# Fitting a minibinder to ATPase inhibitor subunit zeta

How do you hold a protein surface that mixes oily side chains with charges of both signs? That is the problem posed by this largely helical site on ATPase inhibitor subunit zeta from Rhizobium. A binder has to cover the hydrophobic parts without stranding the charges beside them.

The target sequence: MNALKMRAEASELSYAREREFQFRVDTQSKMQLALWAAEKLGHVDPNAYADELVTEDIIKRGGAIERLNRDFAEAGISVEGDEILSRLSAVLRQVSADMAA

The starting minibinder, 90 residues long: MSEERERNRRLGGRILKAFVKAAEELSPEIAKQIRKLARKFSAGDSSADILEEFRKAMADNTTGNDEIIYLFESLEEFLSELAEIERASQ

Structure prediction before any mutation:
């Protein structure tokens, strides 16, 4: 619902503003996902882990997800399927609020 | 300067550092070029100027390495989006 609502509202925004929303959602979602994963894995430096995941995604498509799946498997940690979408929704709401200001 | 613009610059700088690290794993020479761009970005150069410099550097680089091609395409897209965001916030 929230993503569909944002797209409906974005249809009245300029193309440049729609690109800005997508840039922020993509970037913030990767950062938030990485910080959450670092905490679950017990990394001593969550921001360094986030930088590593972003780097993996730059080296190859899907690299961040591959690294995350590998790290969770090695740690024996299972992850609920809705948690990524929940964090994406929270980031989308925050970005939308920031742009309205 | 708006909080939004300041936030975008800070985030952009962090992503450019990730591009430098990715390039270091693929080619020291490419990493040197991207590190130069990241330094100019940190010094306050506009994303449009950084993008123009990147495109000039790319015009001289021809490669068949798929990983380097993907890095260049990703970096160009990233810089293009930053330049558009900065232009739109004028």
């Amino acid at each position: 619902m929230n993503a569909l609502k944002m797209r409906a509202e974005a249809s009245e925004l300029s193309y440049a503003r729609e690109r800005e929303f997508q840039f922020r959602v993509d970037t913030q979602s990767k950062m938030q996902l990485a910080l959450w994963a670092a905490e679950k894995l017990g990394h001593v430096d969550p921001n360094a882990y986030a930088d590593e995941l972003v780097t993996e995604d730059i080296i190859k498509r899907g690299g961040a997800i591959e690294r995350l799946n590998r790290d969770f498997a090695e740690a024996g940690i299972s992850v609920e399927g809705d948690e990524i979408l929940s964090r994406l929704s929270a980031v989308l709401r925050q970005v939308s609020a920031d742009m309205a200001a | 300067m708006s909080e939004e613009r300041e936030r975008n610059r800070r985030l952009g700088g962090r992503i450019l550092k990730a591009f430098v690290k990715a390039a270091e794993e693929l080619s020291p020479e490419i990493a040197k070029q991207i590190r130069k761009l990241a330094r100019k970005f940190s010094a306050g150069d506009s994303s449009a100027d950084i993008l123009e410099e990147f495109r000039k550097a790319m015009a001289d680089n021809t490669t068949g390495n798929d990983e380097i091609i993907y890095l260049f395409e990703s970096l160009e897209e990233f810089l293009s989006e930053l330049a558009e965001i900065e232009r739109a916030s004028q």

Every structure and binding effect described here is computed, not measured. Helices 1 and 4 of the binder face the target. Each step mutates the parent sequence, meaning the best binder so far, and is judged against it.

## 1. What does leucine do at position 77?

E77L replaces a helix 4 glutamate that has no steady contact with the target. Predicted affinity decreases, and the variant has no reliable placement. The old contacts don't explain this, though losing a negative charge near the target's Arg19 may matter.

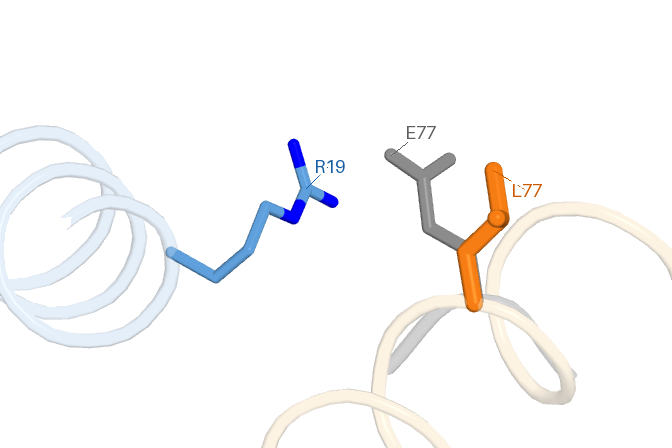
E77L overlaid on the parent's pose near target Arg19, with the old side chain gray, the new one orange and target residues blue. Only one of the repeated predictions is pictured each time, with dashes for its possible hydrogen bonds; a bond that most other predictions lack is treated as absent in the text.

## 2. How does a charge fare at position 88?

A88E changes an alanine late in helix 4 that only grazes the target's Ala16. The variant ranks worse, and its position on the target is uncertain. The new carboxylate might be repelled by the target's Glu12.

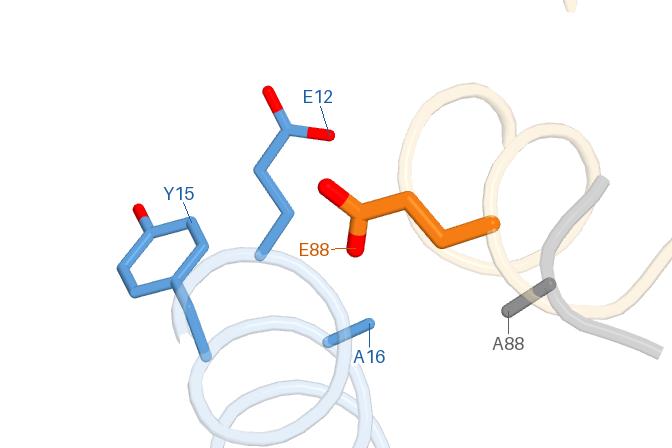
A88E with target Glu12, Tyr15 and Ala16.

## 3. What comes of changes in three helices?

A18M enlarges an alanine resting on target Val54, and D60R reverses a charge with no lasting target contact. E81D shortens a glutamate that lies against target Arg19 and Phe23 and forms a salt bridge with the arginine.

Predicted binding is reduced. With no dependable model of the complex, the loss can't be assigned to any one mutation.

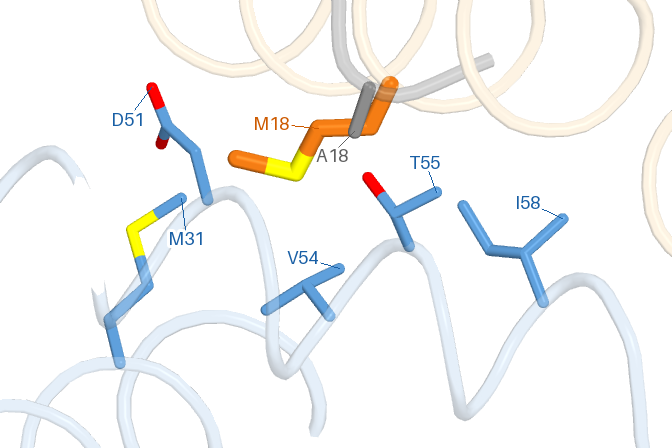
A18M with target Met31, Asp51, Val54, Thr55 and Ile58.

## 4. Does tyrosine suit position 22?

A22Y puts an aromatic ring where a helix 1 alanine nestles against the target's Ile58 and Ile59. Predicted affinity decreases sharply, and no clear binding arrangement emerges. Alanine lets helices approach closely, so the ring probably needs more room than there is.

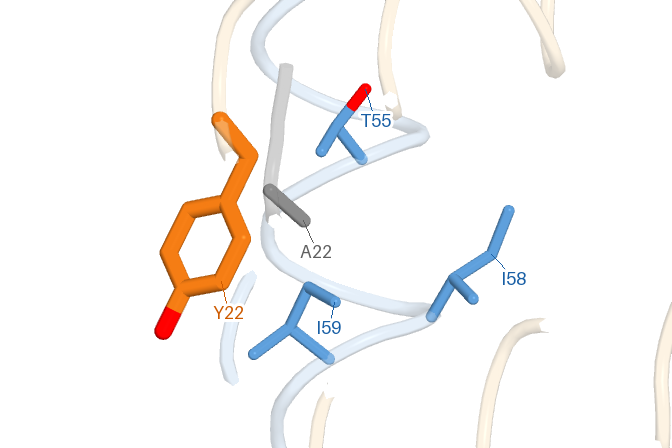
A22Y with target Thr55, Ile58 and Ile59.

## 5. What about aspartate there, with two changes in helix 4?

A22D brings a charge to the same pair of target isoleucines. E84D and A88L alter residues that just brush target Ala16.

The modelled interaction gets much weaker, with no trustworthy pose. Burying a carboxylate against hydrocarbon is usually costly, which makes Asp22 a suspect, but its effect isn't isolated.

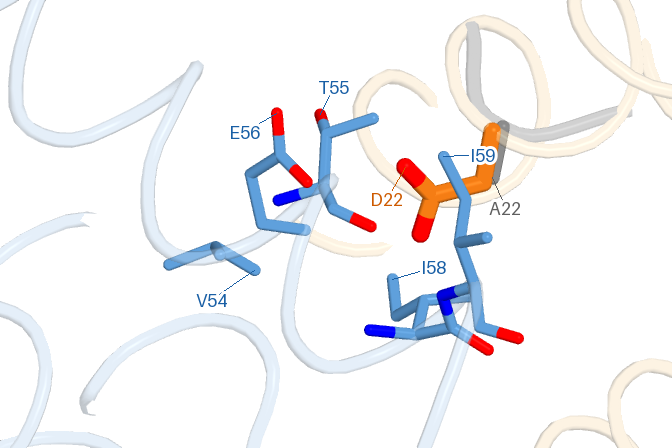
A22D overlaid on the parent's pose, with target Val54, Ile58 and Ile59.

## 6. How does tryptophan sit at position 18?

A18W swaps the methyl group touching target Val54 for the largest side chain. The mutation is predicted to be harmful, and the binder's placement becomes doubtful. Together with the methionine variant in step 3, this suggests limited space here.

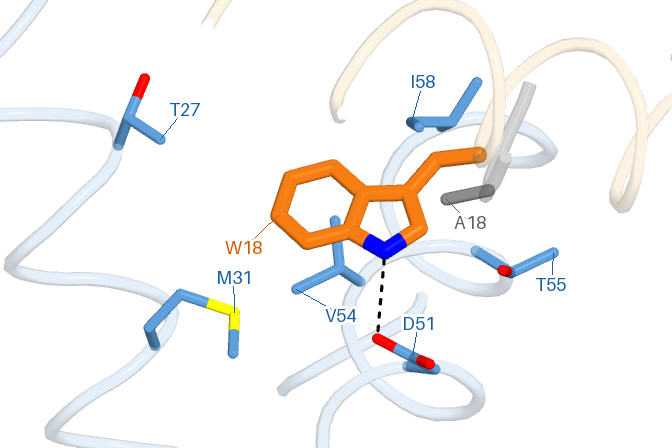
A18W with target Thr27, Met31, Val54 and Ile58.

## 7. Polar or hydrophobic at position 8?

N8L replaces a helix 1 asparagine in faint contact with the target's Glu20 and Arg24. This variant ranks worse and yields no convincing complex. Leucine is similar in size but its side chain cannot hydrogen-bond, so it may be a poor neighbor for those charges.

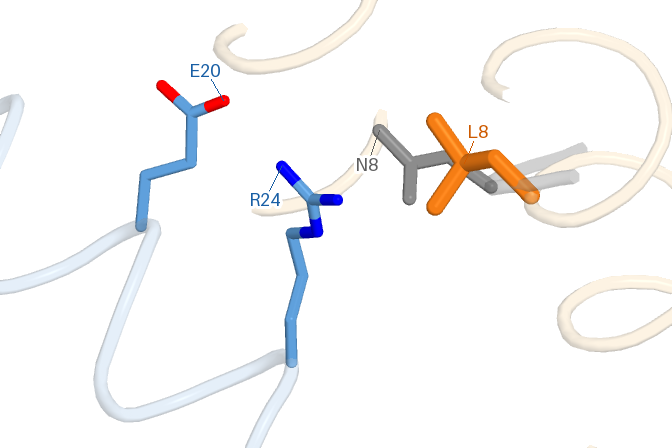
N8L with target Glu20 and Arg24.

## 8. What happens when the charge at position 14 flips?

R14E replaces an arginine that leans on target Met31, hydrogen-bonds to the backbone of Asn47 and forms a salt bridge with Asp51. Predicted binding is reduced, leaving the pose unresolved. A likely reason is that glutamate cannot replace either polar interaction and would face a like charge.

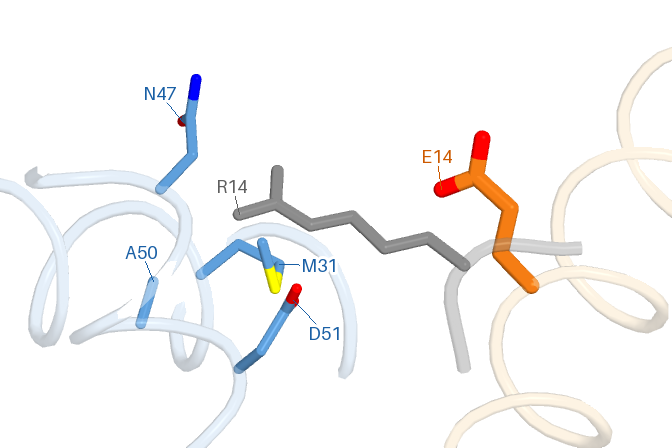
R14E with target Met31, Asn47, Ala50 and Asp51.

## 9. Does length matter at position 25?

E25D keeps the charge but removes a methylene from a glutamate lying against target Ile59. The modelled interaction weakens, and no firm placement is found. Glutamate's carbon stem may provide packing that aspartate cannot, and aspartate is also less comfortable in a helix.

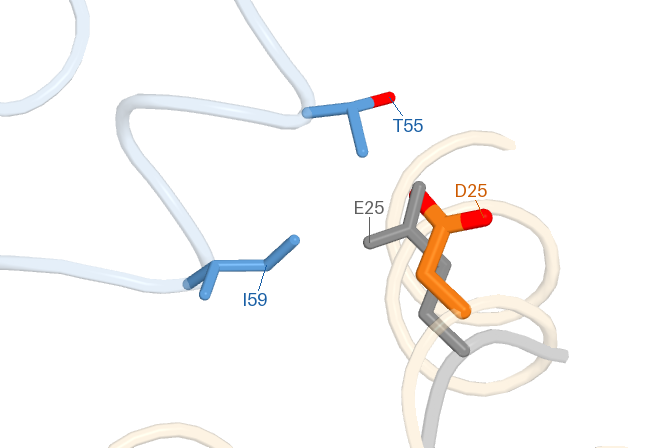
E25D with target Thr55 and Ile59.

## 10. How does helix 4 respond to three mutations?

E67L replaces a glutamate that skims target Ile59, and E77F replaces one without a steady partner. L82G removes a side chain that rests on target Phe23.

Predicted affinity falls steeply, and the complex is poorly defined. Glycine could both leave a gap and loosen the helix, but the other mutations may contribute, especially as losing Glu77 was unfavorable in step 1.

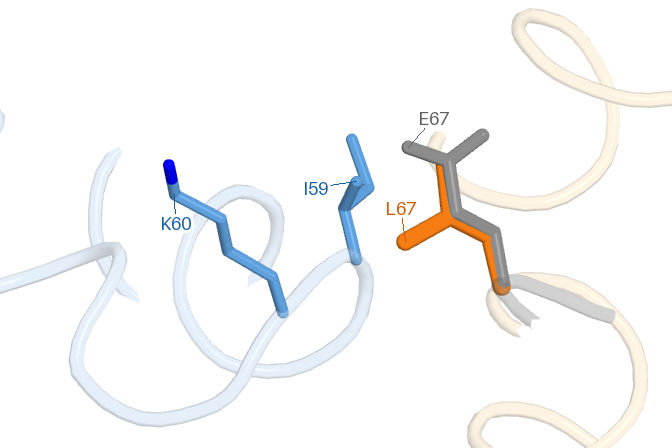
E67L overlaid on the parent's pose, with target Ile59 and Lys60.

## 11. Can methionine stand in for arginine at position 14?

R14M offers a long, neutral side chain where arginine engages target Met31, Asn47 and Asp51. It ranks far worse, with no reliable pose. Both replacements tried here lack arginine's positive charge and hydrogen-bond donors, which points to the polar tip as important. The contacts don't explain why methionine fares worse than glutamate.

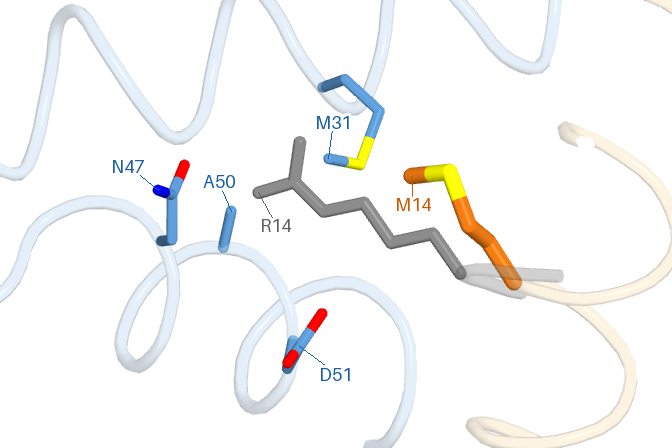
R14M with target Met31, Asn47, Ala50 and Asp51.

## 12. What does Tyr22 do in new company?

A22Y again changes the alanine against target Ile58 and Ile59. E77D shortens the unpartnered glutamate, and I85H replaces an isoleucine that contacts target Glu20 and Phe23.

Predicted binding is greatly reduced, and the model cannot place the binder with confidence. A22Y alone had a large effect too, so little can be learned about its companions.

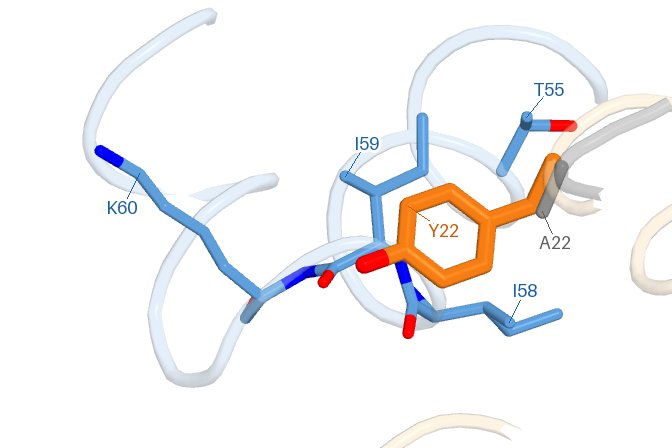
A22Y overlaid on the parent's pose, with target Thr55, Ile58, Ile59 and Lys60.

## 13. What follows from an isomer swap and two neutralized acids?

I15L reshapes the side chain against target Thr27. E52A removes a helix 3 charge with no steady target contact, and E84N changes a residue that grazes target Ala16.

The combination is predicted to be harmful, and its pose is uncertain. Leucine's different branching might disturb the fit, but the contacts don't single out a cause.

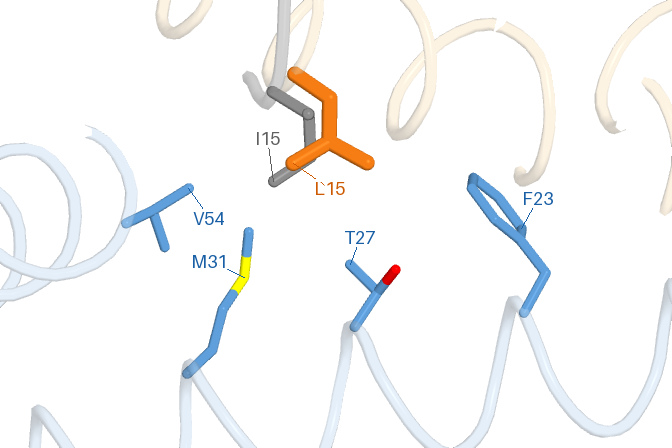
I15L with target Phe23, Thr27, Met31 and Val54.

## 14. What about one lysine and two larger side chains?

R7K keeps a positive charge close to the target's like-charged Arg24. A22I enlarges the alanine on target Ile58 and Ile59, while L71Y enlarges a leucine that also meets Ile58.

The modelled interaction gets weaker, with no well-supported arrangement. Crowding around target Ile58 is plausible and would fit the other variants at position 22, although these mutations aren't separated.

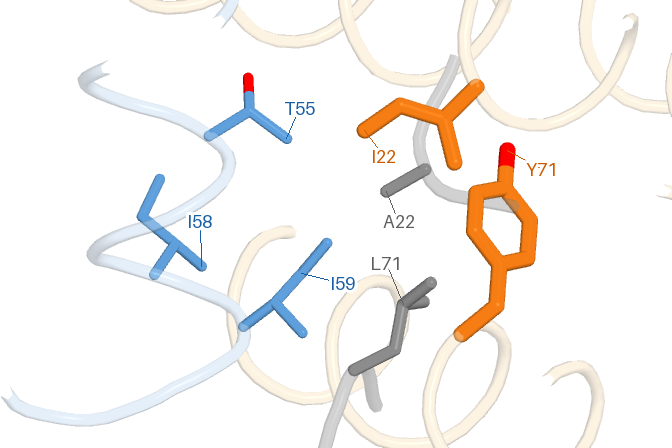
A22I and L71Y with target Thr55, Ile58 and Ile59.

## 15. What does aspartate do alone at position 81?

E81D, part of step 3, now appears by itself. The original glutamate lies against target Arg19 and Phe23 and pairs its charge with the arginine.

Predicted affinity increases greatly, and this variant becomes the parent sequence. Asp81 keeps the salt bridge to target Arg19 but no longer packs against either residue. The shorter side chain may hold the charge pair while letting helix 4 settle better. In hindsight, the loss in step 3 probably involved A18M, D60R or both.

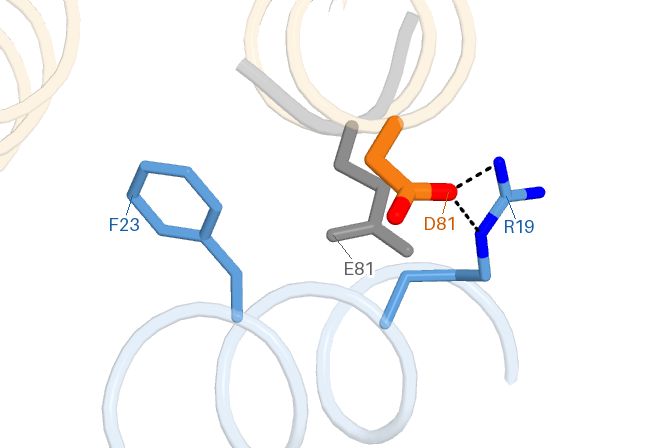
E81D with target Arg19 and Phe23.

## 16. What do an acid, a hydroxyl and a charge reversal do together?

G12E adds a side chain to a glycine that scarcely meets target Phe23, and F78Y adds a hydroxyl to a ring resting on that same residue. E84R replaces a glutamate that, in the new parent, lies against target Arg19.

Predicted binding is much improved, and all three mutations are carried forward. Arg84 stretches along target Glu12, Leu13 and Ala16, forming a salt bridge with that glutamate. Tyr78 stays on target Phe23. The binder's own Glu12 sits near target Glu20, a possible repulsion, though replacing glycine may steady helix 1.

Elsewhere, binder Asn8 and Leu11 now pack against target Arg24, and Ile15 reaches Phe23. Asn8 loses a hydrogen bond to target Glu20, while binder Glu4 and Arg7 no longer sit close to like charges. The new salt bridge is an appealing explanation, but no mutation can take the credit alone.

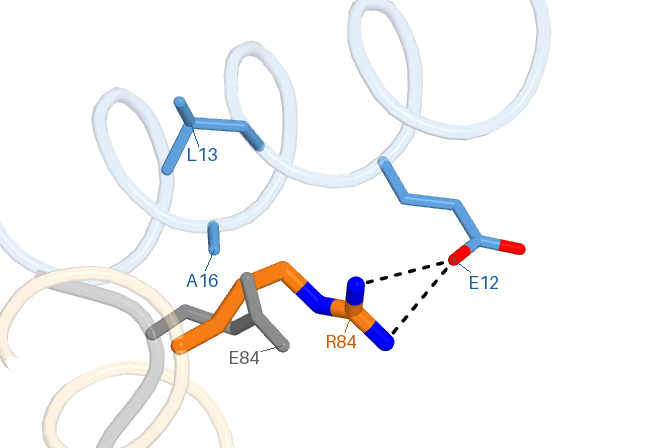
E84R with target Glu12, Leu13 and Ala16, with the old binder overlaid on the new pose.

## What this target wants from a binder

The best design comes from step 16 and carries G12E, F78Y, E81D and E84R. It ranks far better than the start, and its interface is modelled with confidence.

Its sequence: MSEERERNRRLEGRILKAFVKAAEELSPEIAKQIRKLARKFSAGDSSADILEEFRKAMADNTTGNDEIIYLFESLEEYLSDLARIERASQ

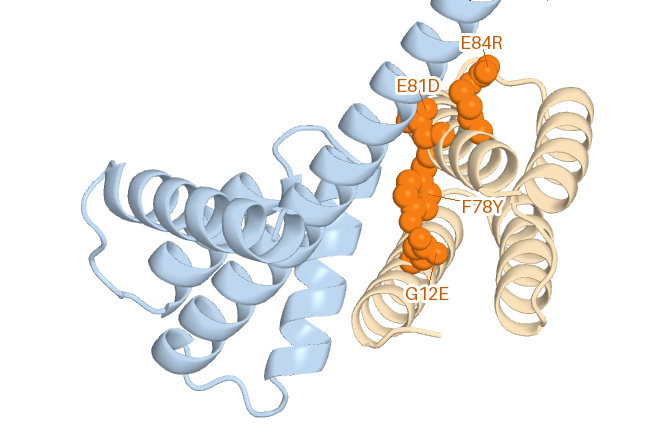
The final complex, with the target pale blue, the binder pale orange and side chains that differ from the start as orange spheres.

The predictions favor hydrophobic cover for two patches. Binder Ile15, Phe19 and Tyr78 gather on target Phe23, while Phe19, Ala22 and Tyr70 cover target Ile58. The stem of binder Glu25 joins Ala22 and Tyr70 on target Ile59.

Around these patches, they favor opposite charges of suitable reach. Binder Arg14 pairs with target Asp51, Arg84 with target Glu12, and both Asp81 and Glu77 with target Arg19. Aspartate at 81 is the only gain traced to a single mutation, and the final role of Glu77 shows that an apparently idle residue can find a partner. Binder Asn8 adds a hydrogen bond to target Arg24.

The predictions argue against bulk at binder positions 18 and 22, losing Arg14, shortening Glu25, leucine at 8 or 77, and glutamate at 88. Above all, they favor keeping side chains small where the helices meet closely and giving the surrounding charges partners.